The target was a UPF0033 domain-containing protein from Gammaproteobacteria.

Target sequence: MSQDITDATNPAVFIDAKGLKCPMPVIKLQQAIRTQPNGQVVAIECTDLSAEKDIGSWCRVNKHEFIKVESCDFGIICWVKVIKLTAP

Starting nanobody (VHH), numbered sequentially along the chain: EVQLVESGGGVVQPGGSLRLSCAASGFTLPIDTMYWYRQAAGIERELIASISYGGTPNFVDSVKGRFTISRDNSENTMYLQMNSLRAEDTGLYYCAAITPLKGRPGLRLMYWGQGTLVTVSS

Here is the predicted structure of the unmutated complex.
Amino acid sequence: MSQDITDATNPAVFIDAKGLKCPMPVIKLQQAIRTQPNGQVVAIECTDLSAEKDIGSWCRVNKHEFIKVESCDFGIICWVKVIKLTAP
Amino acid sequence: EVQLVESGGGVVQPGGSLRLSCAASGFTLPIDTMYWYRQAAGIERELIASISYGGTPNFVDSVKGRFTISRDNSENTMYLQMNSLRAEDTGLYYCAAITPLKGRPGLRLMYWGQGTLVTVSS
């Protein structure tokens, strides 16, 4: 299923992790996701290219959806969809 | 109301040039990074360029050397100069911008424009 990262009614939340080395990008992502609802699209900007693997693995373990990675001059932007099962 | 309005799209021959503008209005906090995305028919929307508040540009490889980006922070306007255009550059070009999320330090919220159509054909 394609993700619509351009949905204006549910705007993406951005996290700035440029200049940070592993494990800091994953830590910032984890902290931000704690307060985000199910279905929230989150993007994280990284200069450390290792972050793609670390974020992908973290999302797999935590059952969040890793949507895609975009590459450009500063590094990468990783896109994640928050998946949280209904709380009791 | 927050708005991003793109302009400057049109029809141009291969090898030609176009300059796109994105005017932002309604933002109550400074606009951080601004982005250009494009979407060709049947393809997922893709990042092509960005520019930081301080004016640092970033590009994807496919446009590097052909496109330049600038912004005027006093007018909240971003520009994309597209040179040496090719048929593969045809698509809908979207502006996007992020601004601080009120009450959430370190988080930004992304807003999108409606897009401007660029057609490169002979």
């Amino acid at each position: 299923m394609s993700q619509d990262i351009t949905d204006a009614t549910n705007p993406a939340v951005f996290i700035d992790a440029k200049g940070l080395k592993c494990p800091m990008p994953v830590i910032k992502l984890q902290q931000a996701i704690r307060t985000q609802p199910n279905g929230q699209v989150v993007a994280i900007e990284c200069t450390d290219l290792s972050a793609e693997k670390d974020i992908g693995s973290w999302c797999r373990v935590n059952k969040h959806e890793f949507i895609k990675v975009e590459s450009c001059d500063f590094g990468i932007i990783c896109w994640v969809k928050v998946i949280k099962l209904t709380a009791p | 109301e927050v708005q991003l309005v793109e302009s400057g799209g049109g029809v141009v021959q291969p090898g030609g040039s176009l300059r796109l503008s994105c005017a932002a209005s309604g933002f109550t906090l400074p606009i951080d990074t601004m982005y250009w995305y494009r979407q060709a028919a049947g393809i997922e929307r893709e990042l092509i360029a960005s520019i930081s508040y301080g004016g640092t540009p970033n590009f994807v490889d496919s446009v590097k050397g052909r496109f330049t980006i600038s912004r005027d922070n006093s007018e909240n306007t971003m520009y994309l100069q597209m040179n040496s255009l090719r048929a593969e550059d045809t698509g809908l070009y979207y502006c996007a911008a992020i601004t601080p999320l009120k009450g959430r330090p370190g988080l930004r919220l992304m807003y999108w424009g409606q897009g401007t159509l660029v057609t490169v054909s002979s």

All structures and outcomes here were computed rather than measured, and real binding may differ.

## Step 1: F59N

The nanobody's F59, in CDR2, was linked to target D73 by a backbone hydrogen bond. With the substitution F59N, the design was predicted to bind worse, so the starting sequence remained the reference, the best design so far. The variant could not be placed reliably on the target. Asparagine has the same backbone, which suggests that the aromatic ring had helped position this stretch of chain.

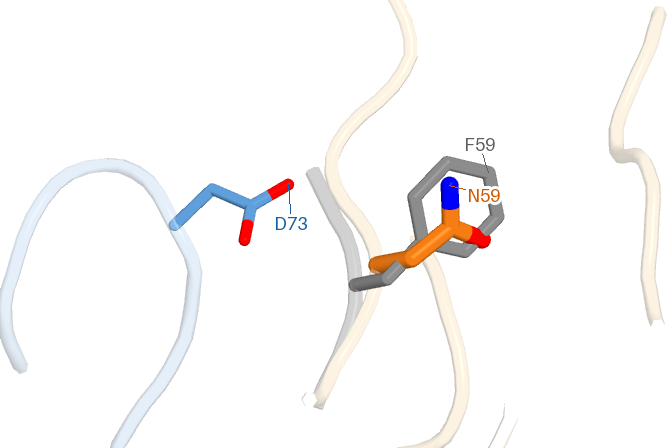
F59N beside target D73, with the old side chain in gray, the new one in orange and the target residue in blue. Each close-up shows one of several predicted models, with close polar atoms joined by dashes; some don't hold up in repeat predictions, and the text doesn't count them.

## Step 2: Y35W

Y35W enlarged a CDR1 residue that hydrogen-bonded to target E45. The calculation strongly disfavored it and gave no trustworthy binding arrangement. Tryptophan lacks tyrosine's hydroxyl, and its double ring may have been too broad for the site.

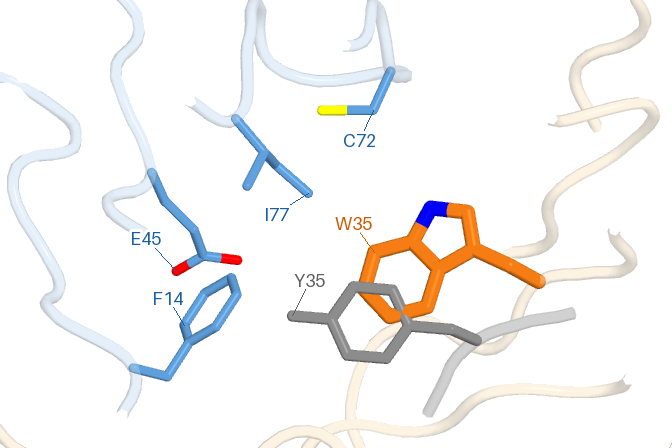
Y35W with target F14, E45, C72 and I77.

## Step 3: R104W

In CDR3, R104 formed a hydrogen bond with T35 on a target helix. R104W sharply reduced predicted binding. The new contacts were uncertain, but a rigid indole probably could not follow the path of arginine's flexible chain to this polar partner.

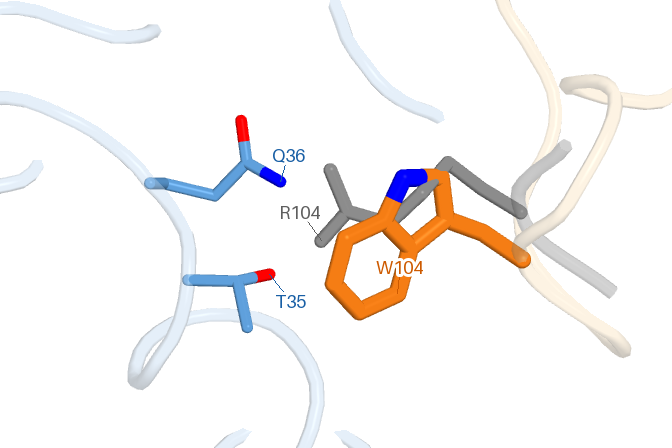
R104W with target T35 and Q36.

## Step 4: Y35F and N58A

Two substitutions came together. Y35F removed the hydroxyl from the residue bonded to target E45, while N58A shortened a CDR2 residue that lay against target D73 and hydrogen-bonded to the backbone of target F74. The pair was predicted to bind better and became the reference.

F35 now rested on target F14, and A58 on target F74. Both positions had traded hydrogen bonds for nonpolar contact, although this step alone could not show which substitution helped.

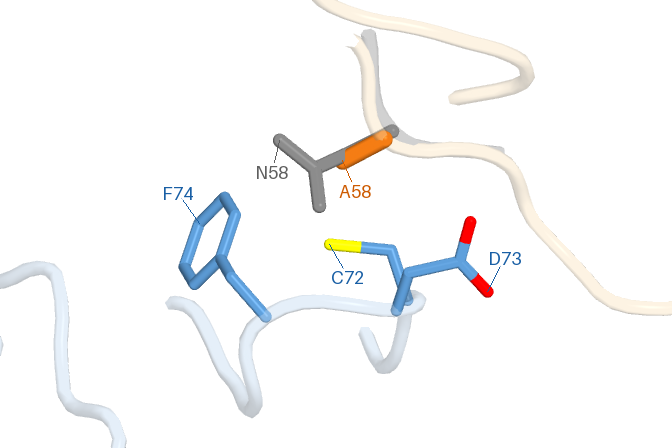
N58A with target C72, D73 and F74.

## Step 5: A58F

A58F put an aromatic ring where the new alanine touched target F74. This was predicted to destabilize the complex greatly, and no dependable structure emerged. Although aromatic rings often pair well, there may have been too little room beside this target loop.

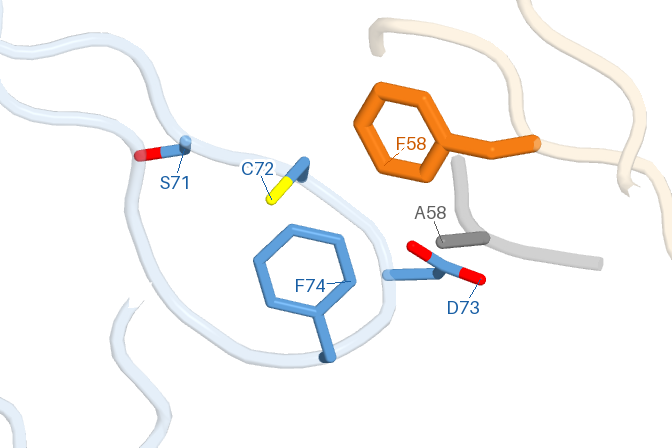
A58F with target S71, C72, D73 and F74.

## Step 6: R108Y

The backbone of CDR3 residue R108 hydrogen-bonded to the backbone of target F14, part of a strand. The R108Y variant was predicted to bind much more weakly, and its position on the target was unresolved. The contacts did not explain the loss, since tyrosine can in principle make the same bond.

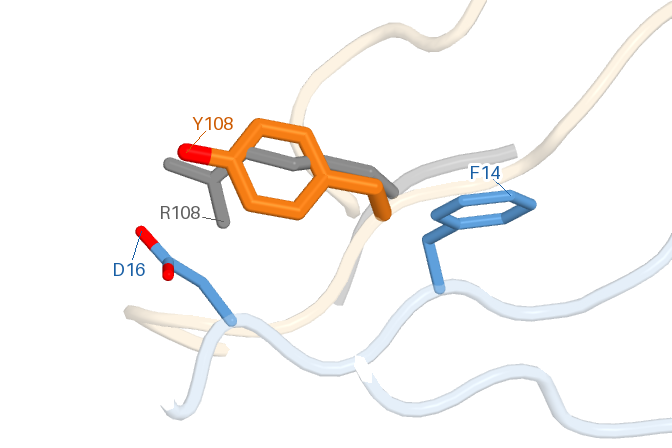
R108Y with target F14 and D16.

## Step 7: I98G

I98G removed a CDR3 side chain that leaned on the ring of target F14. Predicted binding was greatly reduced, with no reliable complex to inspect. Glycine probably gave up hydrophobic contact, and it may also have loosened the loop.

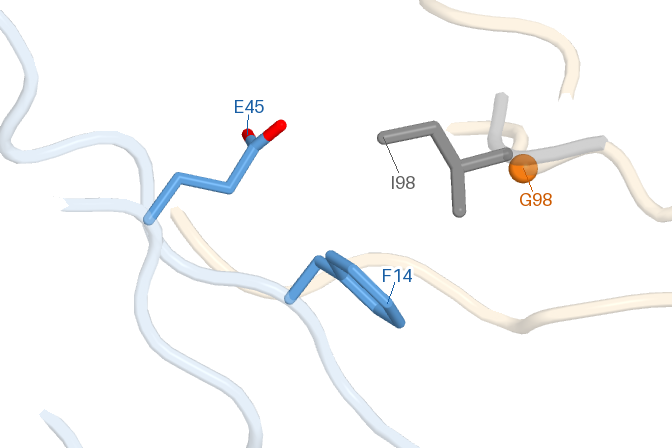
I98G overlaid on the earlier design's pose, with target F14 and E45.

## Step 8: G106D

G106, also in CDR3, only grazed target F14. G106D was favored by the calculation and joined Y35F and N58A in the reference.

The aspartate made just marginal contact with target F14 and I15, so the interface offered no clear explanation. One possibility is that replacing a flexible glycine steadied the loop.

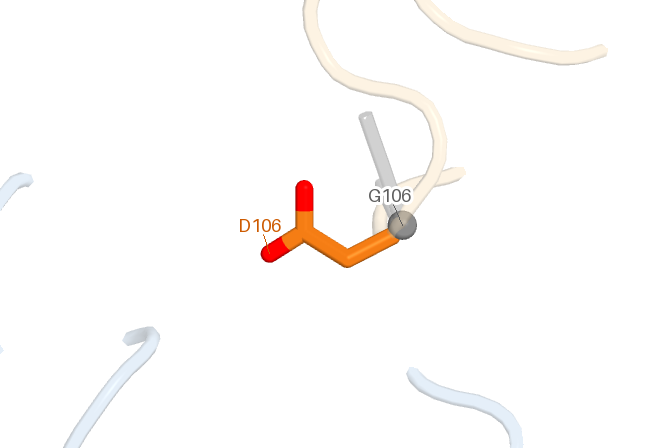
G106D in the nanobody, with no target residue near enough to be drawn.

## Step 9: I98P

I98P replaced the isoleucine lying against target F14 with proline. The design was predicted to bind far worse. Proline still touched F14, and nanobody F35 gained contact with target I77, but nanobody R104 lost its hydrogen bond to target T35. Proline's constrained backbone may have reshaped CDR3, with effects several residues away.

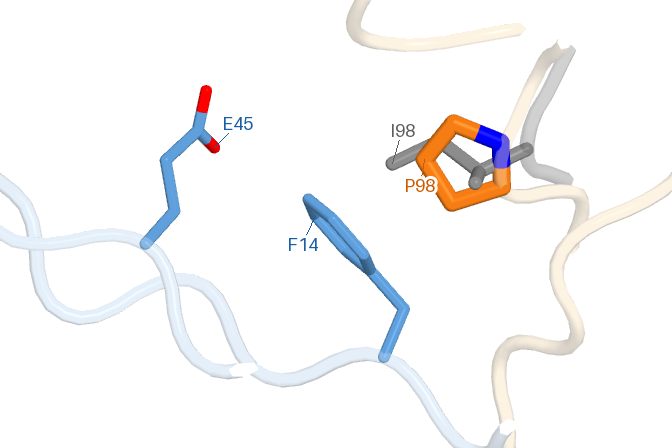
I98P with target F14 and E45.

## Step 10: A58H

A58H introduced a polar ring at the alanine that sat against target F74. The calculation heavily disfavored the change.

Histidine contacted target C72 and D73 instead. Nanobody F59 lost its backbone hydrogen bonding to D73, and framework residue L47 lost contact with C72. The larger side chain seemed to have pushed the target loop away from these neighbors.

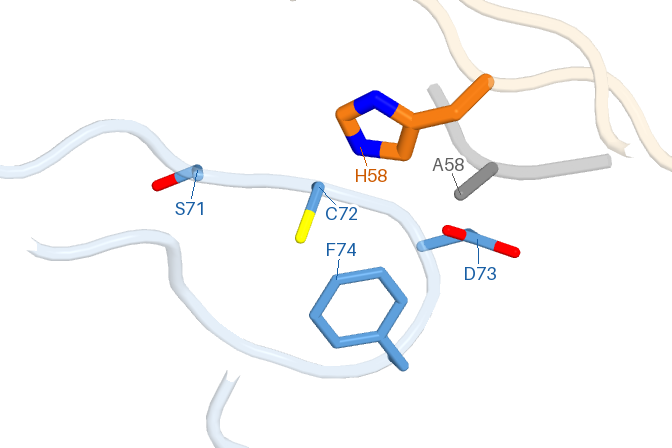
A58H with target S71, C72, D73 and F74.

## Step 11: R108Y

R108Y was tried again, now with D106 nearby in CDR3. In this reference, R108 lay against target F14 as well as bonding to its backbone. Predicted binding was again much reduced, and the variant had no convincing placement. The aspartate evidently had not made tyrosine acceptable here.

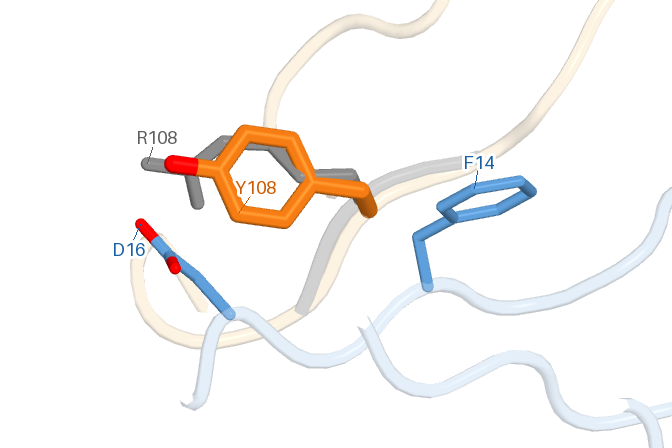
R108Y overlaid on the earlier design's pose, with target F14 and D16.

## Step 12: F35Y

F35Y returned the hydroxyl to the CDR1 ring that rested on target F14. The variant was predicted to bind more tightly and became the reference, keeping A58 and D106.

Y35 recovered its hydrogen bond to target E45, and framework residue E44 gained a salt bridge with target K68. A hydroxyl is a good partner for a carboxylate, which probably explained the preference. The result also suggested that N58A had driven the gain in step 4, though it was never tested alone.

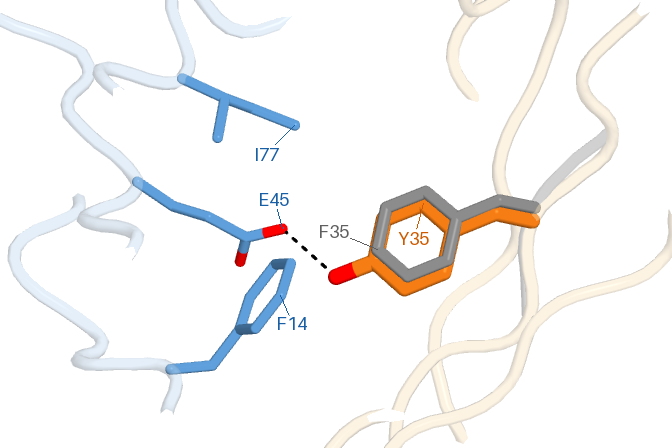
F35Y with target F14, E45 and I77.

## Step 13: A58V

A58V added two methyl groups to the alanine touching target F74. It was predicted to destabilize the complex severely, leaving the binding geometry uncertain. Together with phenylalanine and histidine, valine pointed to a tight space where even a modest branched side chain fitted poorly.

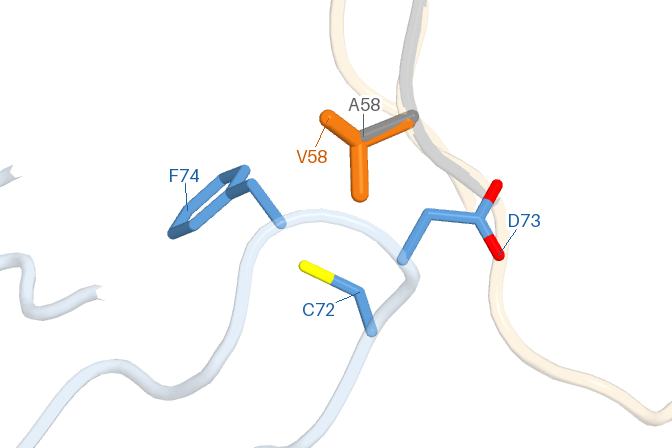
A58V overlaid on the earlier design's pose, with target C72, D73 and F74.

## Step 14: R108V

R108V placed valine, a residue common in strands, where CDR3 paired with the backbone of target F14. This design was predicted to bind much worse, and its contacts could not be assigned with confidence. With both tyrosine and valine disfavored, arginine's charge or flexibility may have mattered in a way the backbone bond did not reveal.

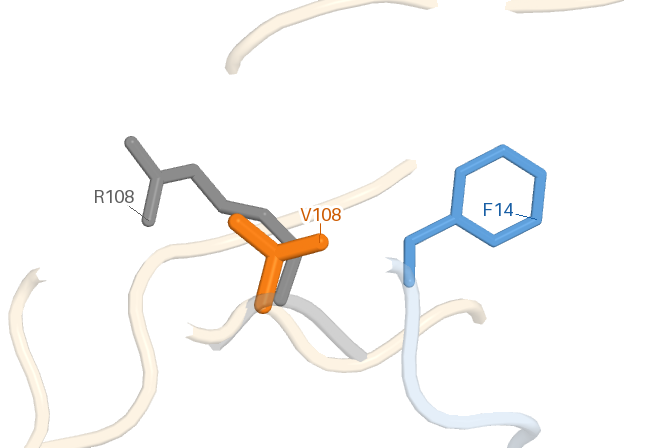
R108V with target F14.

## Step 15: R104Q

R104Q exchanged the arginine bonded to target T35 for a shorter, neutral side chain. Predicted binding was essentially unchanged, and the reference kept R104.

Glutamine also hydrogen-bonded to T35, while nanobody Y35 picked up contact with target F14. Set beside the tryptophan result, this suggested that a flexible polar side chain mattered more here than positive charge.

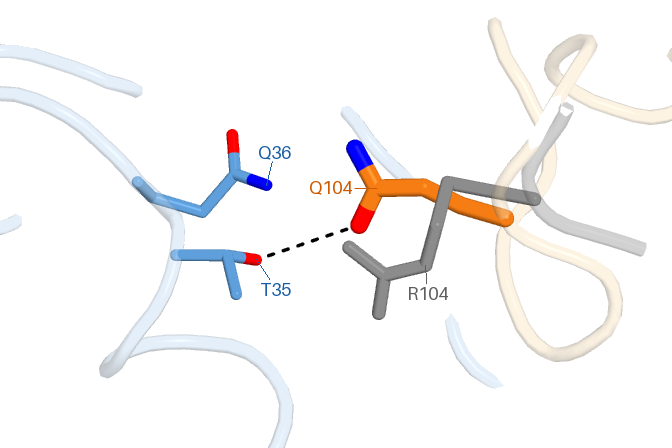
R104Q with target T35 and Q36.

## Step 16: L107I

L107I moved the branch point of a CDR3 side chain nestled against target V13. The substitution was strongly disfavored by the calculation.

Isoleucine still touched V13, as nanobody L109 now did too. However, nanobody R104 lost its hydrogen bond to target T35, and nanobody E44 its salt bridge to target K68. Branching closer to the backbone may have shifted the loop and the way the nanobody sat.

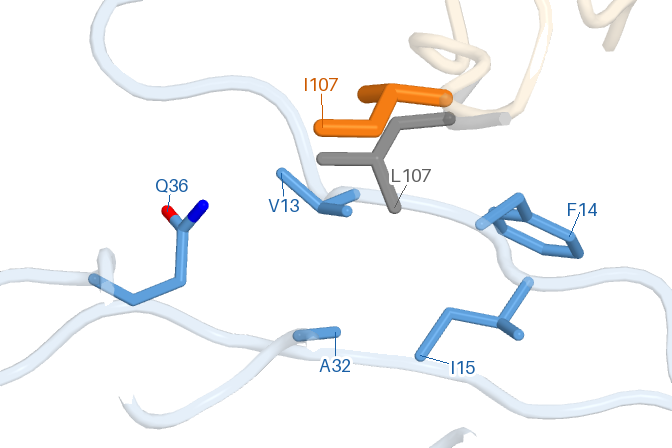
L107I with target V13, F14, I15, A32 and Q36.

## The overall best design

The reference from step 12 was the best of the series. It differed from the start by N58A and G106D and was predicted to bind far better, with a confidently modelled interface.

Final sequence: EVQLVESGGGVVQPGGSLRLSCAASGFTLPIDTMYWYRQAAGIERELIASISYGGTPAFVDSVKGRFTISRDNSENTMYLQMNSLRAEDTGLYYCAAITPLKGRPDLRLMYWGQGTLVTVSS

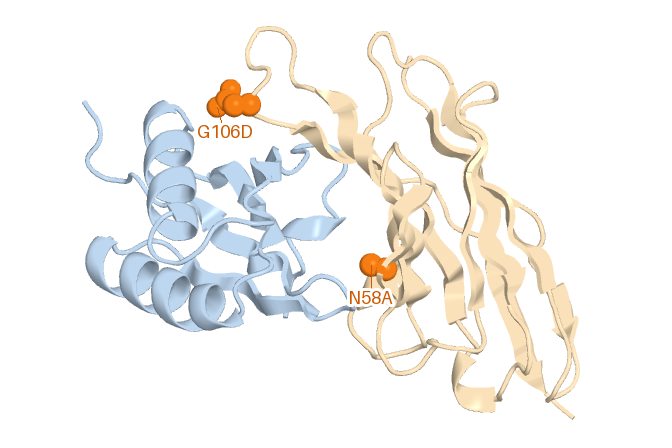
The final complex, with the target in pale blue, the nanobody in pale orange and the side chains changed by N58A and G106D as orange spheres.

## What this target wants

The predictions favored a CDR3 running along target residues P11 to F14. Nanobody R108 and M110 supplied backbone hydrogen bonds, while I98, L107, L109 and M110 provided hydrophobic contact. Aspartate was preferred over glycine at binder position 106. Nearby, the calculation favored tyrosine at binder position 35 to reach target E45, and arginine or glutamine at 104 to reach target T35.

At the target's C72 to F74 loop, the preferred residue at binder position 58 was a small alanine, with nanobody F59 hydrogen-bonding to D73 and K64 forming a salt bridge to it. Other framework residues completed the modelled interface: Y37 and L47 met target E70, E44 met target K68, and R45 and W112 met target T6. None of these framework positions was varied, so their preferences remained untested.

In the binder, the predictions argued against rings or valine at 58, tryptophan at 35 or 104, glycine or proline at 98, asparagine at 59, and tyrosine or valine at 108. Even isoleucine at 107 was strongly disfavored, suggesting that side-chain shape mattered there as well as hydrophobicity.